The starting design is a 65-residue minibinder that lays two helices across strands and loops of its target, an HNH endonuclease.

Target: MKVEQKIYKGCYLVSSDGKIKRITKNGIVIDKKPTVSKQNNGYVRVTIHYKNEYLHRIVARVFLGEIDGFDVNHIDGNKENNNVGNLEIVTHKENVRRRDKRLGGSLYERAKHTRNKKNKYKWNNIFFKSQKEMAEHFGTTQSNISYHLKNNSKLKGTKIEKI

Starting design: MSEEERRKISEELLKLGMKAVENKKKEGTMTKEMLENILKSYEEIIKDPEIAKELKKKFEEIMNQ

Predicted structure:
């Protein structure tokens, strides 16, 4: 897959490989060097219009779609690897479950979680593991999600894809 | 993404690169090293190969003035 690029908030060039640059109004390209510290829980941050933002969330928002109300997780666990291919949009509940696993859950619980980890549904470039998870995101019922799948109808402007 | 989207962003970047050169000319601070640094920074970010060729051609024309 070739590196994709998009403009974020007017003057920031965000690349799908996780790089970000600012282009001044005079055309000078400034490399936005990220800040990594223990105070950021290991997450990479950049200053965007005088506010600190998480780089992984910028990359996900720009290339994967709407992330408000979701967590963005690093698939390989390396919080400095912000290539879009290493990012997934997950519910907070699923992210907490995975965090508990990484902190030393039992072998049984890790094997159980691994067997259930595959995404089954896609909506507007956001992935879900179940209709229940999707219903929670949209503030609706699982029956309503099932209705949209069965009738191939749009939910908030986009059809749900079964993977 | 699409070739058209890549080309459109690359064209905007080319315009910004030319603006950077023009601003340095107006300031009276343009050096060959500065032109090379601007070229390098835009070669890194312009992904459409035809626009990248146009960028290099325009910068070489300026360097030979």
């Amino acid at each position: 897959m070739k590196v994709e690029q998009k403009i974020y908030k007017g003057c920031y060039l965000v690349s799908s490989d996780g790089k970000i640059k600012r282009i001044t109004k005079n055309g000078i390209v400034i490399d936005k060097k990220p800040t990594v510290s223990k105070q950021n829980n290991g997450y990479v941050r950049v200053t965007i219009h005088y506010k600190n933002e998480y780089l992984h969330r910028i990359v996900a928002r720009v290339f994967l779609g709407e992330i408000d109300g979701f967590d963005v997780n690093h698939i390989d666990g390396n919080k400095e690897n912000n290539n879009v291919g290493n990012l997934e949009i997950v519910t907070h509940k699923e992210n907490v479950r995975r965090r508990d696993k990484r902190l030393g859950g039992s072998l049984y619980e890790r094997a159980k979680h691994t067997r259930n980890k595959k995404n089954k549904y896609k909506w507007n470039n956001i992935f879900f593991k179940s209709q229940k998870e999707m219903a929670e995101h949209f503030g609706t019922t699982q029956s309503n999600i099932s209705y949209h799948l069965k009738n191939n109808s749009k939910l908030k402007g986009t059809k749900i894809e079964k993977i | 993404m699409s070739e058209e989207e890549r080309r459109k962003i690359s064209e905007e970047l080319l315009k910004l690169g030319m603006k950077a050169v023009e601003n340095k000319k107006k300031e009276g601070t343009m050096t060959k090293e500065m032109l090379e640094n601007i070229l390098k920074s835009y070669e890194e970010i312009i992904k459409d190969p035809e626009i990248a060729k146009e960028l290099k051609k325009k910068f070489e024309e300026i360097m030979n003035q």

The binder's first helix runs past target Gln5, Leu13 and Ile23 to the Lys25–Asn26 loop, while its second meets target Lys21, Gly27 and Val29. All structures and effects of substitutions described here are computed, not measured. Each variant is made from the working design, the best so far.

## Variant 1

Q: Binder Arg6 grazes target Lys2, and binder Lys19 hydrogen-bonds to target Lys25's backbone. Which binds more strongly, R6E+K19R or the working design?

A: The working design, by prediction. Glu6 gains a salt bridge to target Lys2, but Arg19 loses the backbone bond, and binder Glu44's salt bridge to target Lys21 breaks. The losses may outweigh the gain.

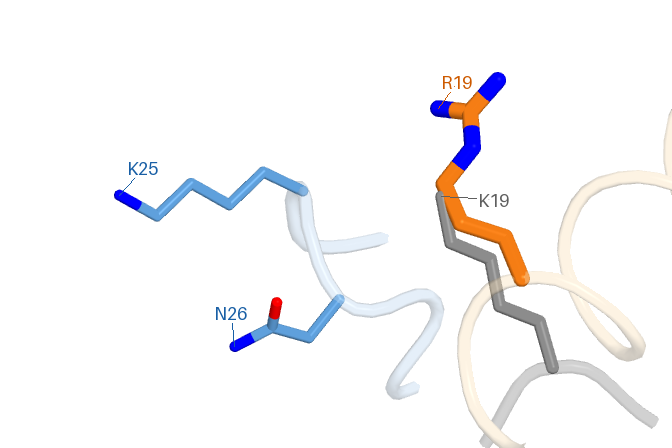
K19R beside target Lys25 and Asn26, with the old side chain gray, the new one orange and target residues blue. Throughout, dashed lines are the polar contacts of just the one model drawn; the description keeps to bonds found in a majority of the models.

## Variant 2

Q: Binder Ile45 touches target Gln5, Leu13 and Lys21; binder Lys47 touches target Val3 and Gln5. Does I45L+K47Y bind more or less avidly?

A: Far less avidly, as modelled, with no reliable placement. Ile45's branching may suit this site, though neither substitution is isolated.

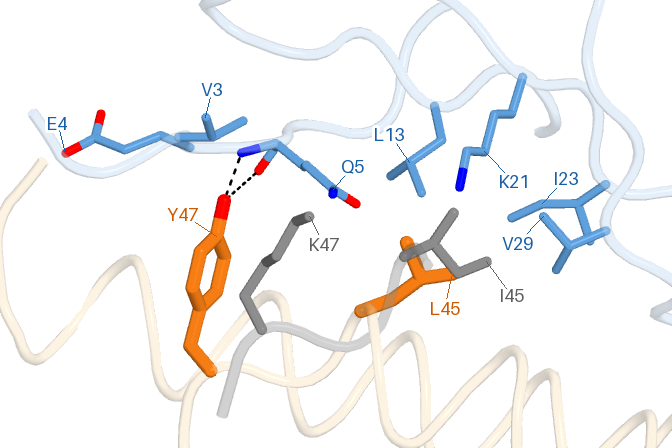
I45L+K47Y near target Val3, Gln5, Leu13 and Lys21.

## Variant 3

Q: Binder Met1 contacts target Glu4, and binder Ile9 rests against target Gln5. Does M1Q+I9M raise binding?

A: It is predicted to, and becomes the working design. Gln1 keeps the same contacts, while the longer Met9 also reaches target Lys6, Ile7 and Leu13, possibly burying more nonpolar surface.

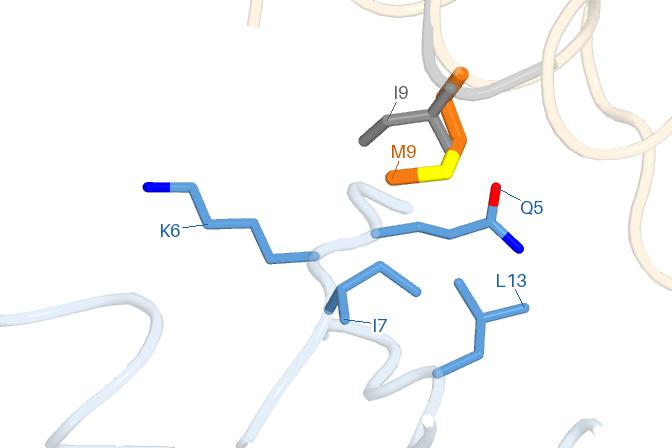
I9M beside target Gln5, Lys6, Ile7 and Leu13.

## Variant 4

Q: Binder Arg6, Lys19, Ala20 and Lys47 contact target Lys2, Lys25, Gly27 and Gln5, respectively. Is R6E+K19R+A20G+K47R likely to hurt the interaction?

A: Yes, the predicted harm is large. Glu6 pairs with target Lys2, and Arg47 hydrogen-bonds to target Val3 and Gln5. Those gains apparently cannot offset lost bonds to target Asn26 and Lys21.

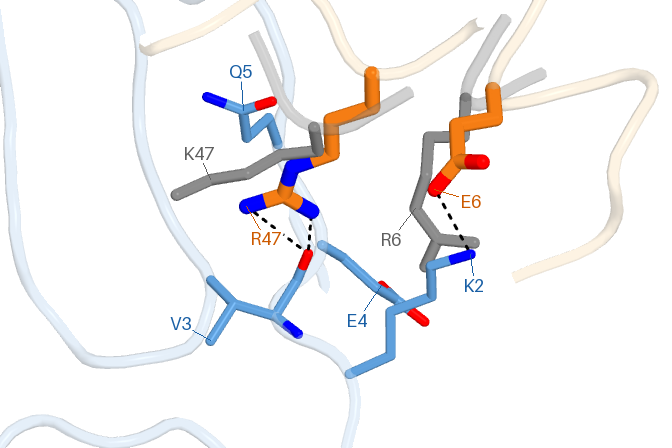
R6E+K47R near target Lys2, Val3, Glu4 and Gln5.

## Variant 5

Q: Binder Gln1 and Met9 cover target Glu4 through Ile7 and Leu13; binder Ala20 touches target Gly27, to which binder Tyr42 hydrogen-bonds. Does Q1E+M9V+A20Q+Y42S reduce the binder's hold?

A: Yes, the computed hold falls sharply, and placement becomes uncertain. Removing the aromatic ring or crowding target Gly27 with glutamine could be responsible.

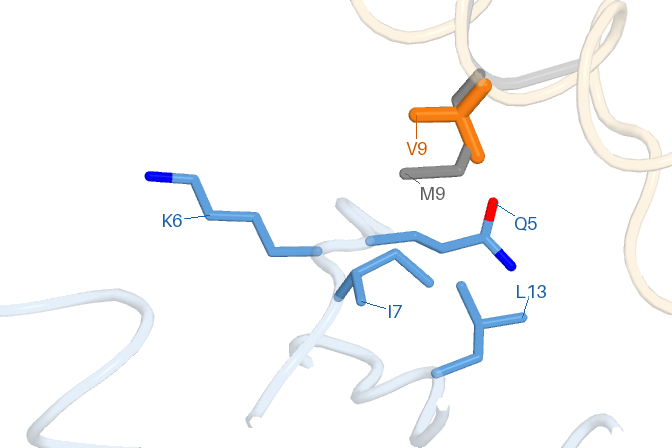
M9V overlaid on the earlier pose, near target Gln5, Lys6, Ile7 and Leu13.

## Variant 6

Q: Binder Glu3 forms a salt bridge with target Lys2, which binder Arg6 also touches. Which binds more strongly, E3R+R6Y or the working design?

A: The working design, by a wide predicted margin. Neither new residue keeps a steady contact, and the binder shifts, losing contacts at target Lys25 through Gly27. Reversing Glu3's charge may remove an anchor.

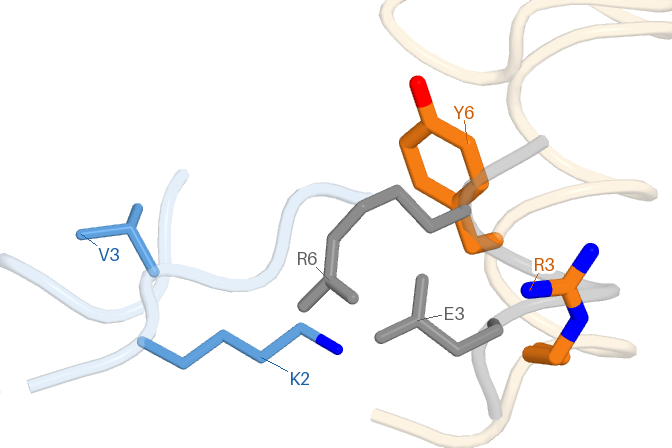
E3R+R6Y with target Lys2 and Val3.

## Variant 7

Q: Binder Lys19 bonds to target Lys25's backbone, while binder Met30 and Asn37 have no lasting contacts. Does K19R+M30L+N37Y bind more or less avidly?

A: More avidly, by prediction, and all three carry forward. Arg19 loses the bond and Leu30 stays uninvolved, but Tyr37 hydrogen-bonds to target Val29's backbone, and binder Ile38 meets target Ile28. Tyrosine's reach plausibly helps secure this strand.

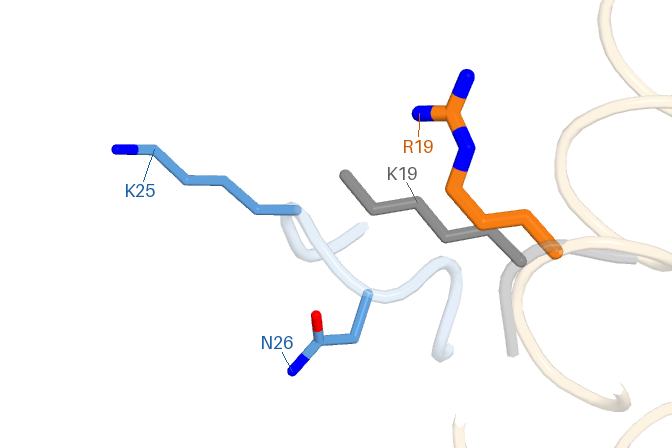
K19R beside target Lys25 and Asn26.

## Variant 8

Q: Binder Lys24 brushes target Ile28, and binder Tyr37 bonds to target Val29. Does K24F+Y37H raise binding?

A: No, it lowers predicted binding. Phe24 settles against target Ile28, but His37 loses contact, perhaps because it is too short.

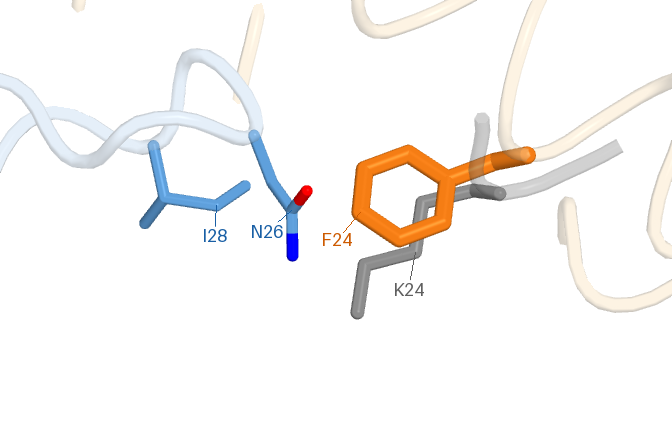
K24F beside target Asn26 and Ile28.

## Variant 9

Q: Binder Gln1 and Glu3 contact target Glu4 and Lys2; binder Leu13 skims target Gln5, Leu13 and Ile23, and binder Arg19 the target's Lys25 loop. Is Q1F+E3P+L13N+R19A likely to hurt the interaction?

A: Yes, severely in the prediction, which finds no dependable arrangement. Proline removes a salt-bridging charge, and asparagine may suit the nonpolar patch poorly.

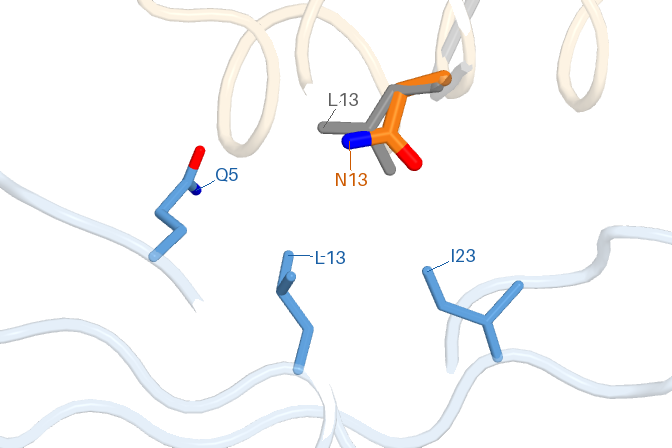
L13N overlaid on the earlier pose, near target Gln5, Leu13 and Ile23.

## Variant 10

Q: Binder Gln1 and Met9 touch target Glu4, Gln5 and Leu13; binder Arg19 grazes target Lys25, and binder Tyr37 bonds to target Val29. Does Q1M+M9I+R19K+Y37R reduce the hold?

A: Yes, the modelled hold is much weaker. The three restored starting residues all make contacts, but Arg37 has no steady partner. Losing tyrosine may matter, as with histidine earlier.

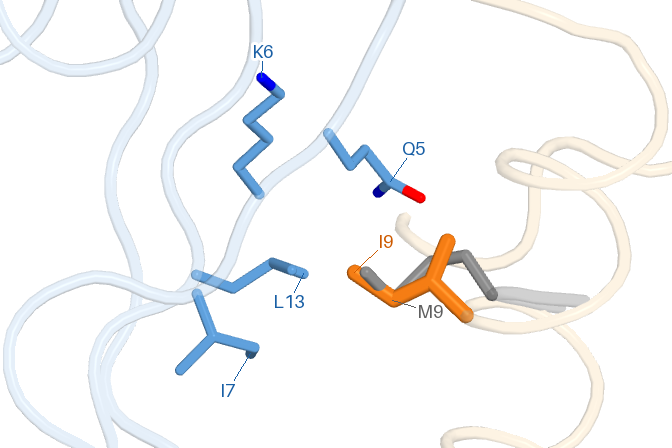
M9I beside target Gln5, Lys6, Ile7 and Leu13.

## Variant 11

Q: Binder Glu3 and Glu44 pair with target Lys2 and Lys21; binder Leu16 covers target Ile23, and binder Arg19 brushes target Lys25. Which binds more strongly, E3R+L16S+R19Q+E44W or the working design?

A: The working design is predicted to be far stronger, and the variant has no clear placement. Losing two salt bridges and a hydrophobic contact together probably costs too much.

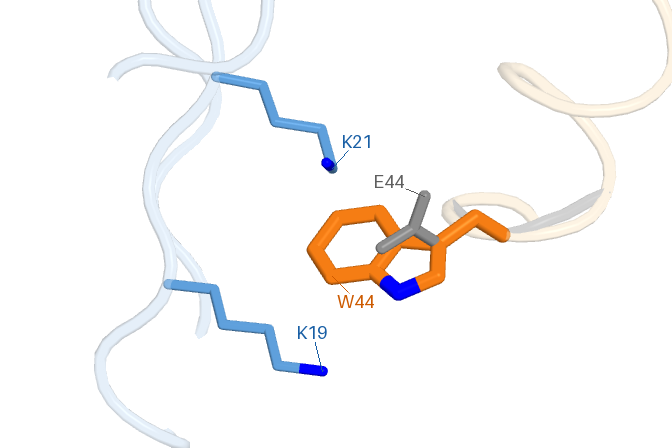
E44W overlaid on the earlier pose, near target Lys19 and Lys21.

## Variant 12

Q: Binder Glu3, Met9 and Leu16 contact target Lys2, Gln5, Leu13 and Ile23, while binder Arg19 skims target Lys25. Does E3R+M9Y+L16Y+R19Y bind more or less avidly?

A: Far less avidly, as computed. Arg3 loses the salt bridge, and Tyr9 moves to target Lys6 and Ile7, while Tyr16 and Tyr19 keep similar contacts. The charge reversal or the bulky rings may be to blame.

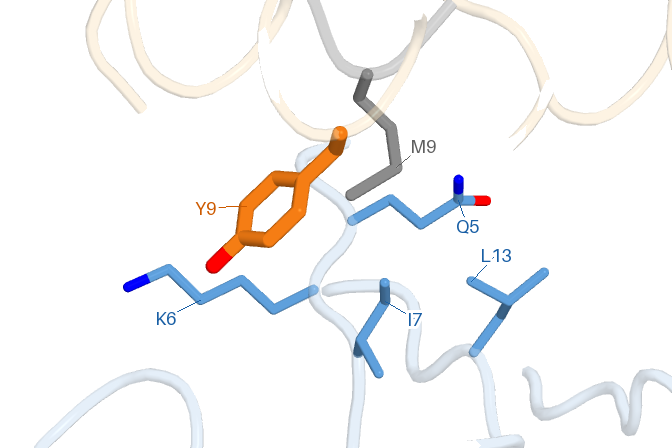
M9Y beside target Gln5, Lys6, Ile7 and Leu13.

## Variant 13

Q: Binder Met9 touches target Gln5 and Leu13, and binder Glu12 lacks a steady partner. Binder Ala20 touches target Gly27, to which binder Tyr42 hydrogen-bonds. Does M9V+E12Q+A20G+Y42F raise binding?

A: It does in the prediction, and all four carry forward. Val9 retains target Gln5, Gln12 reaches target Ile7, and Gly20 skims target Lys25 through Gly27. Phe42 gives up the hydrogen bond but adds target Ile23. Better nonpolar packing may compensate, though no single substitution can take the credit.

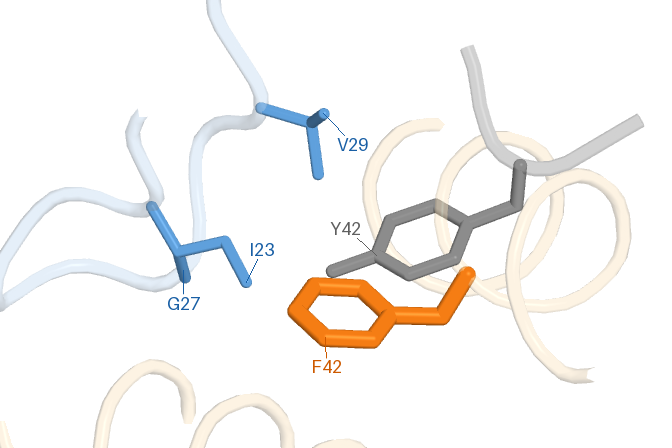
Y42F beside target Ile23, Gly27 and Val29.

## Variant 14

Q: Binder Gln12 rests on target Ile7, and binder Ile45 on target Leu13 and Lys21. Is Q12L+I45N likely to hurt the interaction?

A: Yes, a large loss is predicted, with no trustworthy pose. Polar asparagine probably fits poorly against leucine and lysine's hydrocarbon stem, although Q12L may contribute.

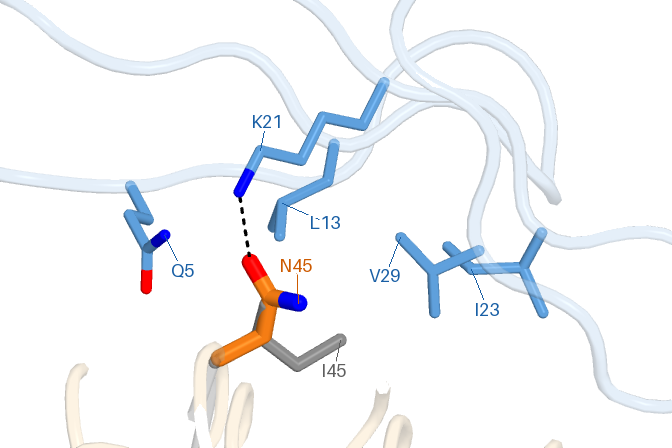
I45N near target Leu13, Lys21 and Ile23.

## Variant 15

Q: Binder Glu5 has no lasting contact, and binder Lys47 leans on target Gln5. Does E5K+K47Y reduce the hold?

A: No, the predicted hold is about the same, and the working design stays. Lys5 remains free and Tyr47 keeps the contact. This tolerance suggests that I45L was the costlier substitution in variant 2.

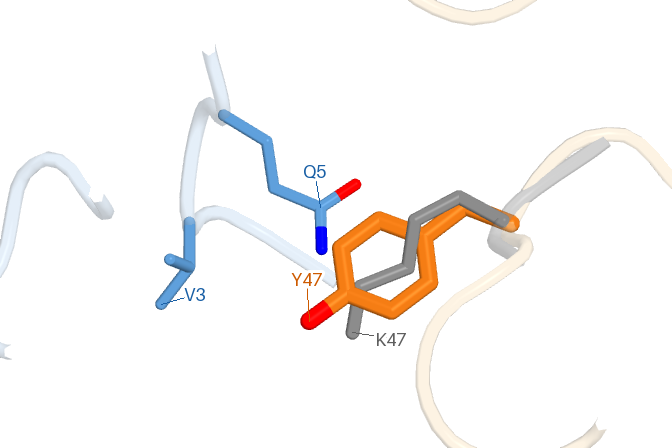
K47Y beside target Val3 and Gln5.

## Variant 16

Q: Binder Gln1 hydrogen-bonds to target Glu4 and Gln5, and binder Asn23 to target Lys25; binder Glu27 grazes target Asn26, and binder Ser41 touches target Val29. Which binds more strongly, Q1V+N23M+E27R+S41N or the working design?

A: The working design, by a large computed margin. Asn41 keeps its contact, but Val1 and Arg27 have no steady ones, and Met23 only brushes the target loop. Lost hydrogen bonds at both ends of the first helix are a likely cause.

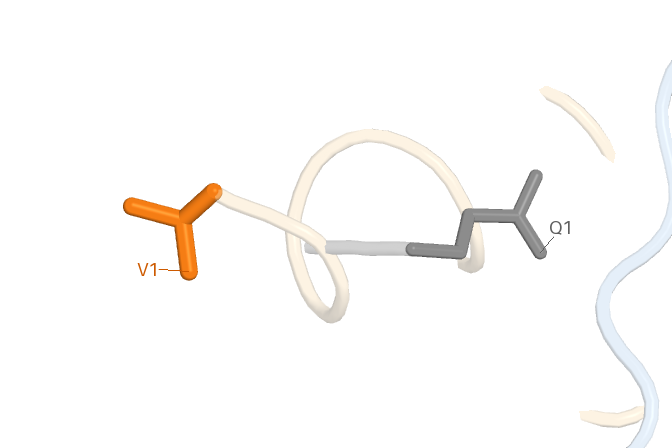
Q1V with the old binder overlaid on the new pose and no target residue near enough to draw.

## What the target wants

The best design is variant 13, predicted to bind far better than the start. It carries M1Q+I9V+E12Q+K19R+A20G+M30L+N37Y+Y42F.

Final design: QSEEERRKVSEQLLKLGMRGVENKKKEGTLTKEMLEYILKSFEEIIKDPEIAKELKKKFEEIMNQ

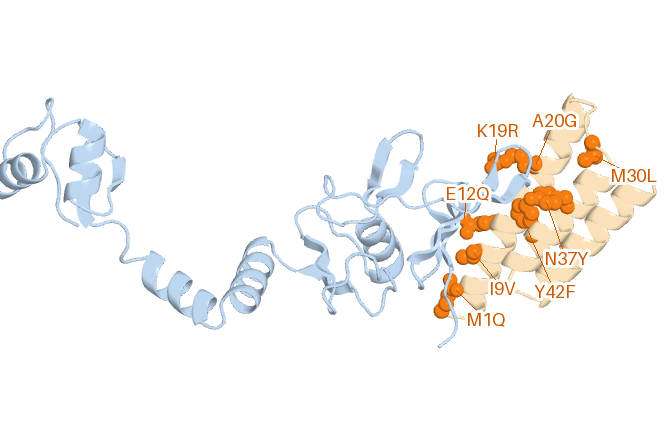
The final complex, with the target pale blue, the binder pale orange and side chains that differ from the start as orange spheres.

The predictions favor a nonpolar center, with binder Leu13, Leu16, Phe42 and Ile45 covering target Ile7, Leu13, Ile23 and Val29. Around it, they favor hydrogen-bonding amides at binder positions 1 and 23, an aliphatic side chain at 9, a small residue at 20, and tyrosine at 37, which ends up against target Ile28. Binder positions 5 and 47 appear more tolerant.

They disfavor polar replacements in the center, even the subtle change to leucine at binder position 45, arginine at 3, and several bulky rings along the first helix. Because every variant combines substitutions, these preferences for individual positions remain inferences.